Side-chain changes in a minibinder for the glycine cleavage system H protein

The target is the H protein of the glycine cleavage system from Lentisphaerota, a member of a family that carries reaction intermediates on a lipoyl group. The binding site spreads across several strands and their neighbouring loops and helices, mixing acidic side chains with nonpolar ones.

Target sequence: MRRYSDEHLWVDAEGGVATVGITAYAAAELGDITFVELPEAGAVLVAGESFCVIESAKAATDVIAPCGGVVAEVNARLDDDPGLVNTSPDRDGWICRLREVKPAEIAALLDEAGYEALLAKNEEG

Starting binder, 85 residues: MRIIYIEDLSEEEYQEYKRALRERAYRTFMRIARRRLANSREAREAFERAILRVLDRGFGKERIDEREVIDRLEAKLRALERALQ

Computed backbone of the complex, before any changes:
């Protein structure tokens, strides 16, 4: 099942590989995404640290690693079409895939209901 | 996620933001060039010169138009790719 961080990333872990992207909520908050600085393959990510930067017409954000791992693959389509993150945040707009992930770190992330509750709390603010 | 809204930056913060963005754009487009122009060192060198010119011009302005800079770099890259055909 898909997991979520409180920094608005989603994680799909399957077969020891975790695919990571930003949520539709985060993509909407950024607006028209113009540029994604993808991580390098082989880079070691640490949960809670920035691993890439997303630029939009109005804003920029550090993207915070939801879990640790080693970057096995990046979505090179985002070099040519960063707006894919806006149009398909939950699927084609993935950012990178991690190997050597720790199952405990994935399990500690929010499930869908927990993430929906987080979003509901944000709207009240 | 801490979203930094460009319009809220002080002038000093904006200049730091521009400097950081320029460096990120250079690294990213050089990575793209190594992939898409892999078979021609001459084309990669021509594109690097184009990157530096486009970045210097765009980031020399008081307010950067990021979309314009990216569009110019993409156009230069496509032109070099067609020339290799």
């Amino acid at each position: 099942m898909r997991r979520y961080s409180d920094e608005h990333l989603w994680v799909d872990a399957e077969g020891g590989v975790a695919t990571v992207g930003i949520t539709a909520y985060a993509a909407a908050e950024l607006g028209d995404i113009t540029f994604v600085e993808l991580p390098e393959a082989g880079a070691v990510l640490v949960a809670g640290e920035s691993f890439c930067v997303i630029e939009s017409a109005k804003a920029a954000t550090d993207v915070i690693a939801p879990c640790g791992g080693v970057v096995a693959e990046v979505n090179a389509r985002l070099d040519d079409d960063p707006g894919l993150v806006n149009t398909s945040p939950d699927r084609d707009g993935w950012i990178c895939r991690l190997r050597e992930v720790k199952p405990a770190e994935i399990a500690a992330l929010l499930d869908e209901a927990g993430y929906e509750a987080l979003l509901a709390k944000n709207e009240e603010g | 996620m801490r979203i930094i809204y460009i319009e809220d930056l002080s002038e000093e913060e904006y200049q730091e933001y521009k400097r950081a963005l320029r460096e990120r754009a250079y690294r990213t487009f050089m990575r793209i060039a190594r992939r898409r122009l892999a078979n021609s060192r001459e084309a990669r060198e021509a594109f690097e010169r184009a990157i530096l010119r486009v970045l210097d011009r765009g980031f020399g302005k008081e307010r950067i138009d990021e979309r314009e800079v990216i569009d110019r770099l993409e156009a230069k890259l496509r032109a070099l790719e067609r020339a290799l055909q």

The binder meets this site with its N-terminal loop and its first and third helices. Each candidate is made from, and compared with, the best design so far, called the reference. No experiment stands behind the structures or binding outcomes given here; all are computed predictions.

1. For binding to the target, changing arginine 2 to proline and glutamate 74 to arginine is predicted to be highly beneficial. In the binder's loop, Pro2 keeps the backbone hydrogen bond to target Thr61 and adds contact with target Asp62 and Ile64. In the third helix, Glu74 only grazed the like-charged target Asp79 and Asp80. Arg74 instead hydrogen-bonds to the target backbone at Thr34 and Asp79 and rests against Asp80 and Pro82. A stiffer loop and a better charge match may both contribute. Both changes enter the reference.

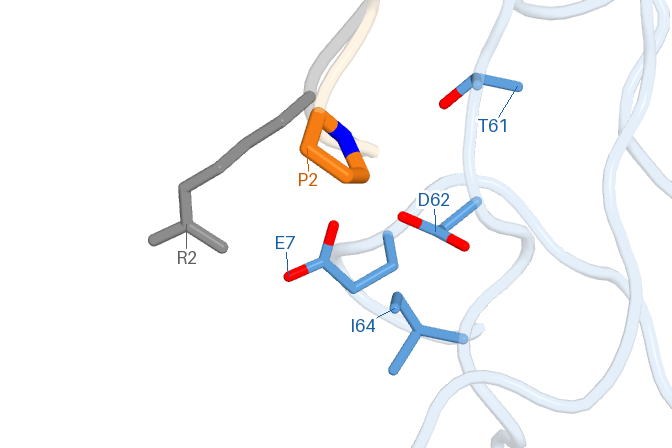
Arginine 2 to proline near target Glu7, Thr61, Asp62 and Ile64, with the old side chain gray, the new one orange and target residues blue. Only one of the repeated predictions is pictured each time, with dashes for its possible hydrogen bonds; some don't hold up in repeat predictions, and the text doesn't count them.

2. Once arginine 67 is changed to tryptophan and arginine 74 to glutamate, affinity is expected to be much lower. Both lie in the third helix. Trp67 touches target Thr34 as the arginine did, but Glu74 gives up all the steady contacts of Arg74. Returning a negative charge to an acidic patch is the likelier cause, although the tryptophan is not tested alone. The reference stands.

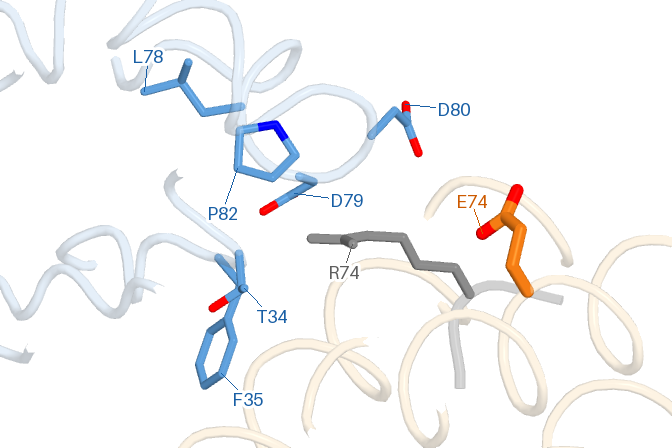
Arginine 74 to glutamate near target Thr34, Asp79, Asp80 and Pro82.

3. For the binder in complex with the target, changing alanine 25 to valine and glutamate 66 to leucine is computed to enhance affinity. In the first helix, Val25 settles against target Phe35, which alanine scarcely reached. In the third, Glu66 hydrogen-bonded to target Thr34 but sat near the like charge of target Glu55; Leu66 loses that bond and lies against Glu55 without repulsion. Fuller packing, relief of charge or both could explain the gain. Both changes are carried forward.

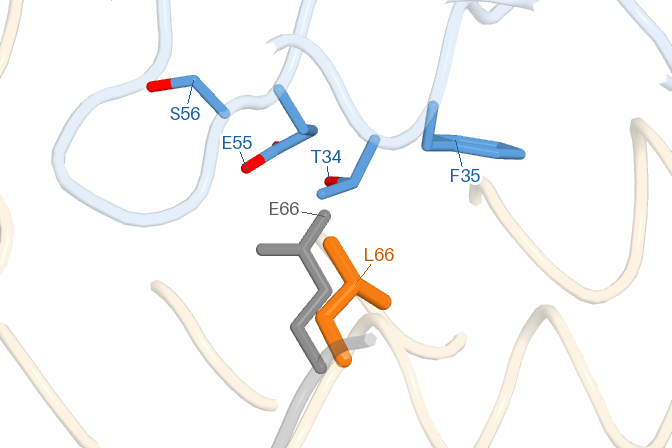
Glutamate 66 to leucine near target Thr34, Phe35, Glu55 and Ser56.

4. Changing proline 2 to arginine and valine 25 to leucine is predicted to harm binding. Arg2 retains the backbone bond to target Thr61 but loses the proline's contacts with target Asp62 and Ile64. Leu25 still meets target Phe35, so the contacts point toward the loop change, without excluding a cost from the larger leucine. Neither change is kept.

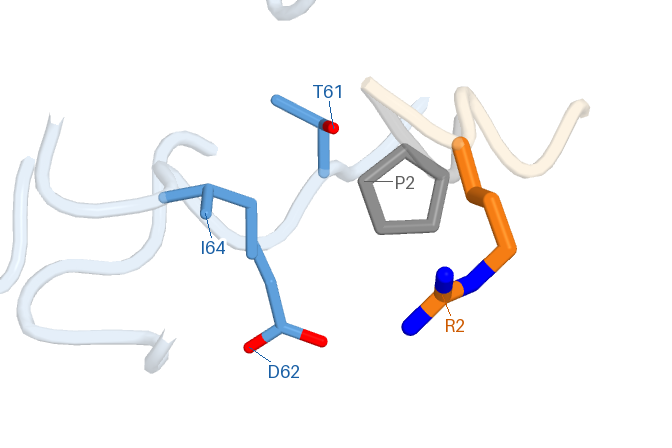
Proline 2 to arginine beside target Thr61, Asp62 and Ile64.

5. With isoleucine 32 changed to arginine, affinity is expected to stay about the same. From the first helix, Ile32 simply leans on target Asp79. Arg32 adds a salt bridge to it and hydrogen bonds to the target backbone at Val36 and Asp79, while the bridge from binder Arg34 to target Glu40 disappears. That loss, or the cost of stripping water from charged groups, may offset the new bonds. The reference keeps isoleucine.

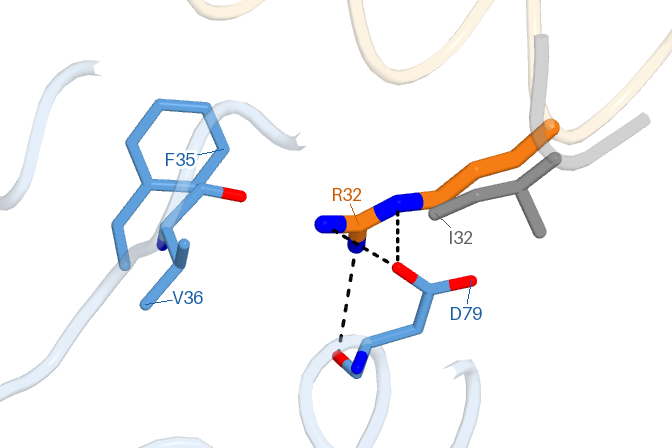
Isoleucine 32 to arginine beside target Phe35, Val36 and Asp79.

6. In the modelled complex, changing arginine 27 to proline and leucine 66 to isoleucine sharply reduces affinity. Pro27 forfeits the salt bridge to target Glu37 and, lacking an amide hydrogen, probably disturbs the first helix. Ile66 loses the leucine's contact with target Glu55 and only brushes target Thr34 and Ser56. Either change could be costly, and neither is retained.

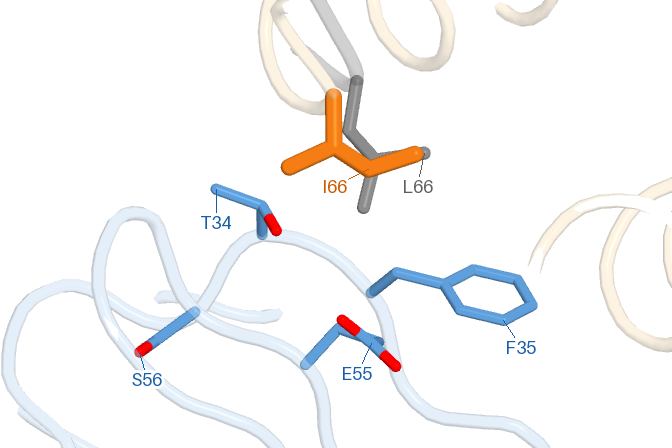
Leucine 66 to isoleucine near target Thr34, Phe35, Glu55 and Ser56.

7. For binding, changing isoleucine 4 to valine and isoleucine 51 to leucine is predicted to be of little consequence. Binder position 4 pairs with target Ala60 backbone to backbone, which valine does equally well. Position 51, in the second helix, has no persistent target contact with either side chain. The reference is unchanged.

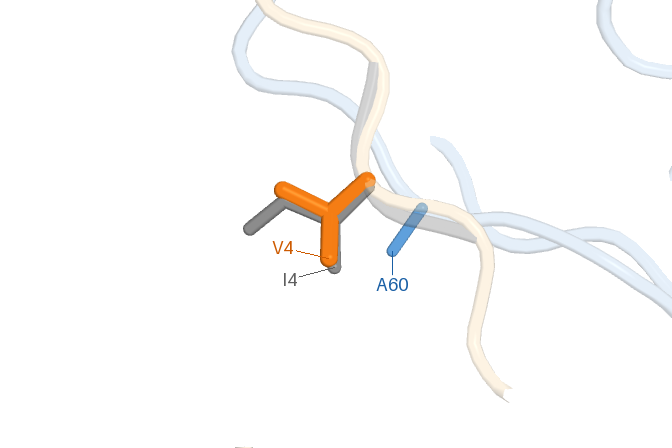
Isoleucine 4 to valine beside target Ala60.

8. Once valine 25 is changed to leucine and isoleucine 70 to alanine, predicted affinity is roughly unchanged. In the third helix, Ala70 no longer reaches target Phe35, but Leu25 stays against the ring and binder Phe29 now joins it. Binder Leu66 also gains contact with target Thr34. Neighbouring side chains appear to compensate for the shortened one. Neither change is adopted.

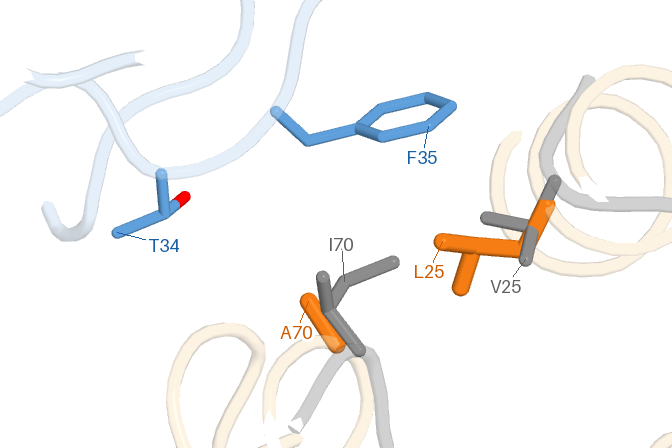
Valine 25 to leucine and isoleucine 70 to alanine around target Thr34 and Phe35.

9. The candidate that changes methionine 1 to glycine and isoleucine 6 to tyrosine is computed to have reduced affinity. Tyr6 keeps the backbone pairing with target Lys58 and adds hydrogen bonds to target Glu55 and the backbone of Ser56 and Ala59. Gly1 gains backbone bonds to target Thr61 and Asp62. However, the methionine's packing against target Ala26 and Thr61 is gone, and binder Pro2 loses its hold on target Asp62 and Ile64. The added bonds may not repay the lost packing, and the reference stands.

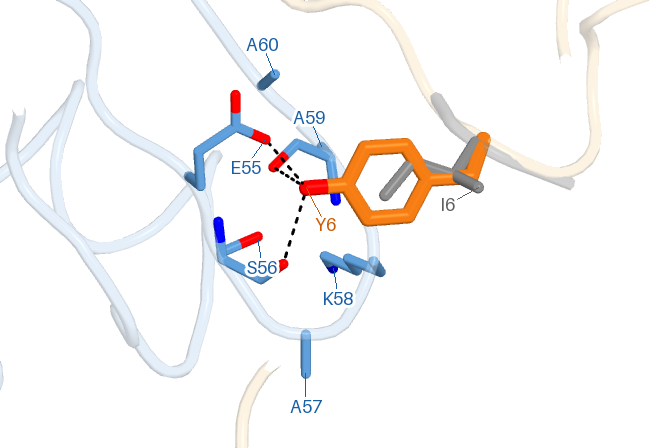
Isoleucine 6 to tyrosine alongside target Glu55 through Ala60.

10. Changing isoleucine 3 to threonine and isoleucine 32 to arginine is predicted to be harmful to binding. In the loop, Ile3 lay against target Leu30, whereas Thr3 hydrogen-bonds to target Thr61 instead. Arg32 again bridges to target Asp79. Since that arginine alone makes little difference in candidate 5, the threonine is the probable cause, presumably through loss of a hydrophobic contact. Both isoleucines stay.

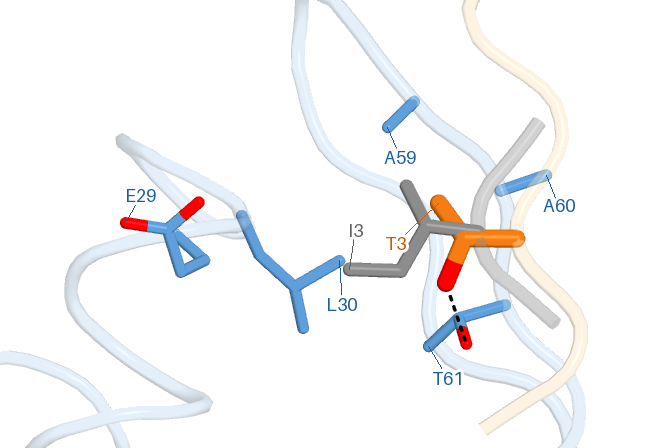
Isoleucine 3 to threonine near target Glu29, Leu30 and Thr61.

11. With tyrosine 17 changed to lysine and arginine 24 to tyrosine, affinity is expected to be far lower. In the reference, these first-helix residues converge on target Glu55, Tyr17 through a hydrogen bond and Arg24 through a salt bridge. Arg24 also lies across target Glu37 and Val53. The candidate cannot be placed reliably on the target, so its contacts are unknown, but losing this polar cluster is a plausible cause. The reference is retained.

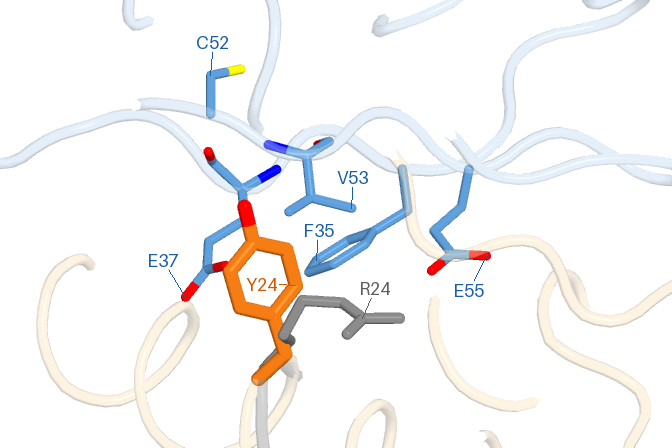
Arginine 24 to tyrosine, superimposed on the reference's pose, near target Phe35, Glu37, Val53 and Glu55.

12. For the binder in complex, tyrosine 5 to proline is modelled as a strongly affinity-reducing change. Tyr5 rests on target Ala59, while Pro5 makes only glancing contact there and at target Lys58. Binder Pro2 also loses contact with target Asp62 and Ile64. Position 5 sits between residues that pair with the target backbone, so proline's constrained geometry may distort the whole segment. Tyrosine stays.

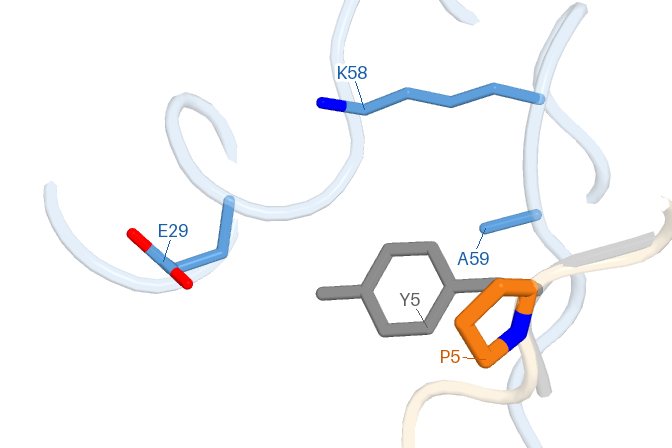
Tyrosine 5 to proline near target Glu29, Lys58 and Ala59.

13. For binding to the target, changing isoleucine 70 to valine is predicted to be beneficial. Val70 keeps the contact with target Phe35, and binder Phe29 now reaches the ring too. Alanine in candidate 8 was also accompanied by this Phe29 contact but lost its own. Valine seems small enough to admit a neighbour yet large enough to stay engaged. It enters the reference.

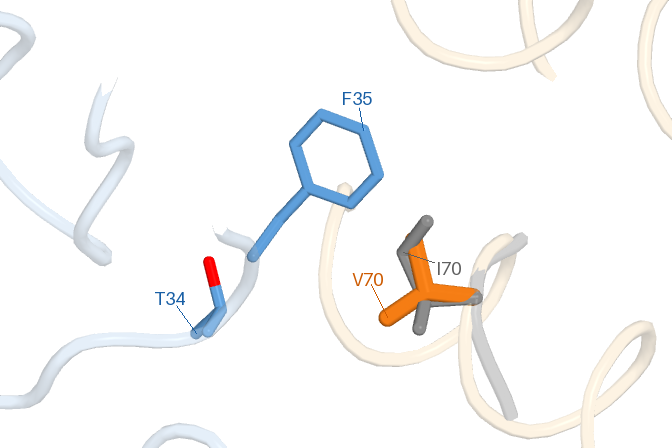
Isoleucine 70 to valine beside target Thr34 and Phe35.

14. Once isoleucine 32 is changed to valine and leucine 66 to arginine, expected affinity is lower. Val32 still touches target Asp79. Arg66 replaces the leucine's packing with a salt bridge to target Glu55 and bonds to the target backbone at Ser56 and Ala57. Meanwhile, binder Phe29 leaves target Phe35, and binder Tyr5 loses a hydrogen bond to target Glu29. These losses may outweigh another bridge to an already partnered glutamate. Neither change is kept.

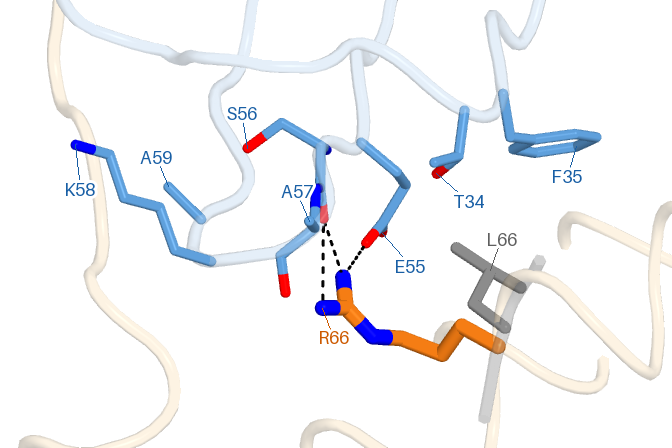
Leucine 66 to arginine near target Phe35, Glu55, Ser56 and Ala57.

15. In the complex, changing phenylalanine 29 to isoleucine and valine 70 to aspartate is computed to reduce affinity greatly. Both binder positions lose contact with target Phe35, and binder Arg74 loses its bond to the backbone of target Thr34 and its contact with Asp80. Uncovering the ring and placing a charge beside it probably undo the hydrophobic cluster, though the two effects cannot be separated. The reference holds.

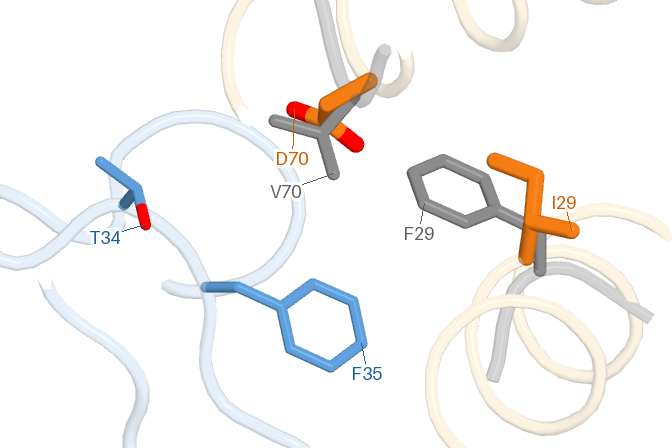
Valine 70 to aspartate and phenylalanine 29 to isoleucine around target Thr34 and Phe35.

16. Changing valine 25 to isoleucine and leucine 52 to aspartate is predicted to matter little for binding. Ile25 meets target Phe35 as valine did, and binder position 52, in the second helix, makes no lasting target contact before or after. Binder Leu66 gains contact with target Thr34 without evident benefit. Neither change is carried forward.

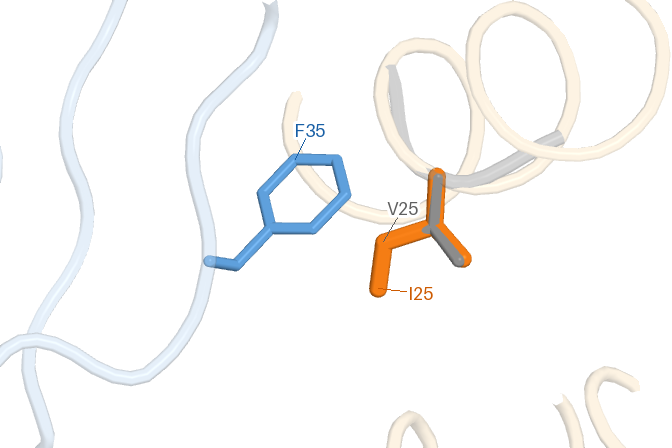
Valine 25 to isoleucine beside target Phe35.

The best design overall is candidate 13, which differs from the start by Pro2, Val25, Leu66, Val70 and Arg74. It is predicted to bind far better than the starting binder, and its interface is modelled with confidence.

Final sequence: MPIIYIEDLSEEEYQEYKRALRERVYRTFMRIARRRLANSREAREAFERAILRVLDRGFGKERIDLREVVDRLRAKLRALERALQ

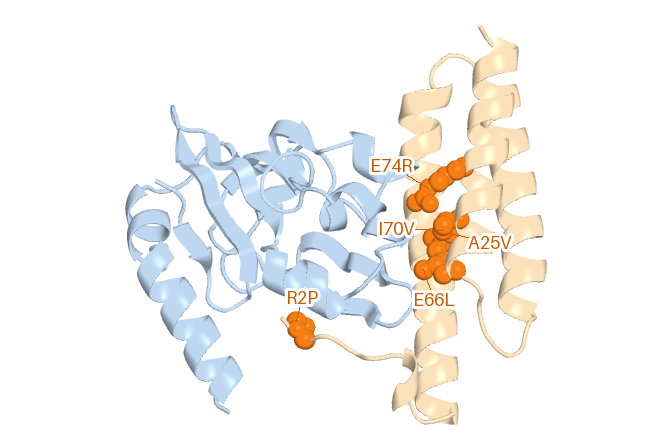
The whole final complex, with the target pale blue, the binder pale orange and the side chains that differ from the start as orange spheres.

The predictions favor a binder that surrounds target Phe35 with well-fitted, largely nonpolar side chains: Val25, Thr28, Phe29 and Val70, with some latitude in size at position 25. They also favor an N-terminal loop whose backbone pairs with the target at binder positions 4 and 6, supported by packing from Met1, Pro2, Ile3 and Tyr5. At target Glu55, the preferred combination is binder Tyr17, Arg24 and an uncharged Leu66. Binder arginines serve the other acidic groups, notably Arg27 at target Glu37 and Arg74 beside target Asp79 and Asp80.

The same predictions, often from paired changes, argue against acidic residues at binder positions 66, 70 and 74, and against proline at 5 or 27. They also disfavor trading nonpolar packing for extra hydrogen bonds or salt bridges, even on so acidic a target.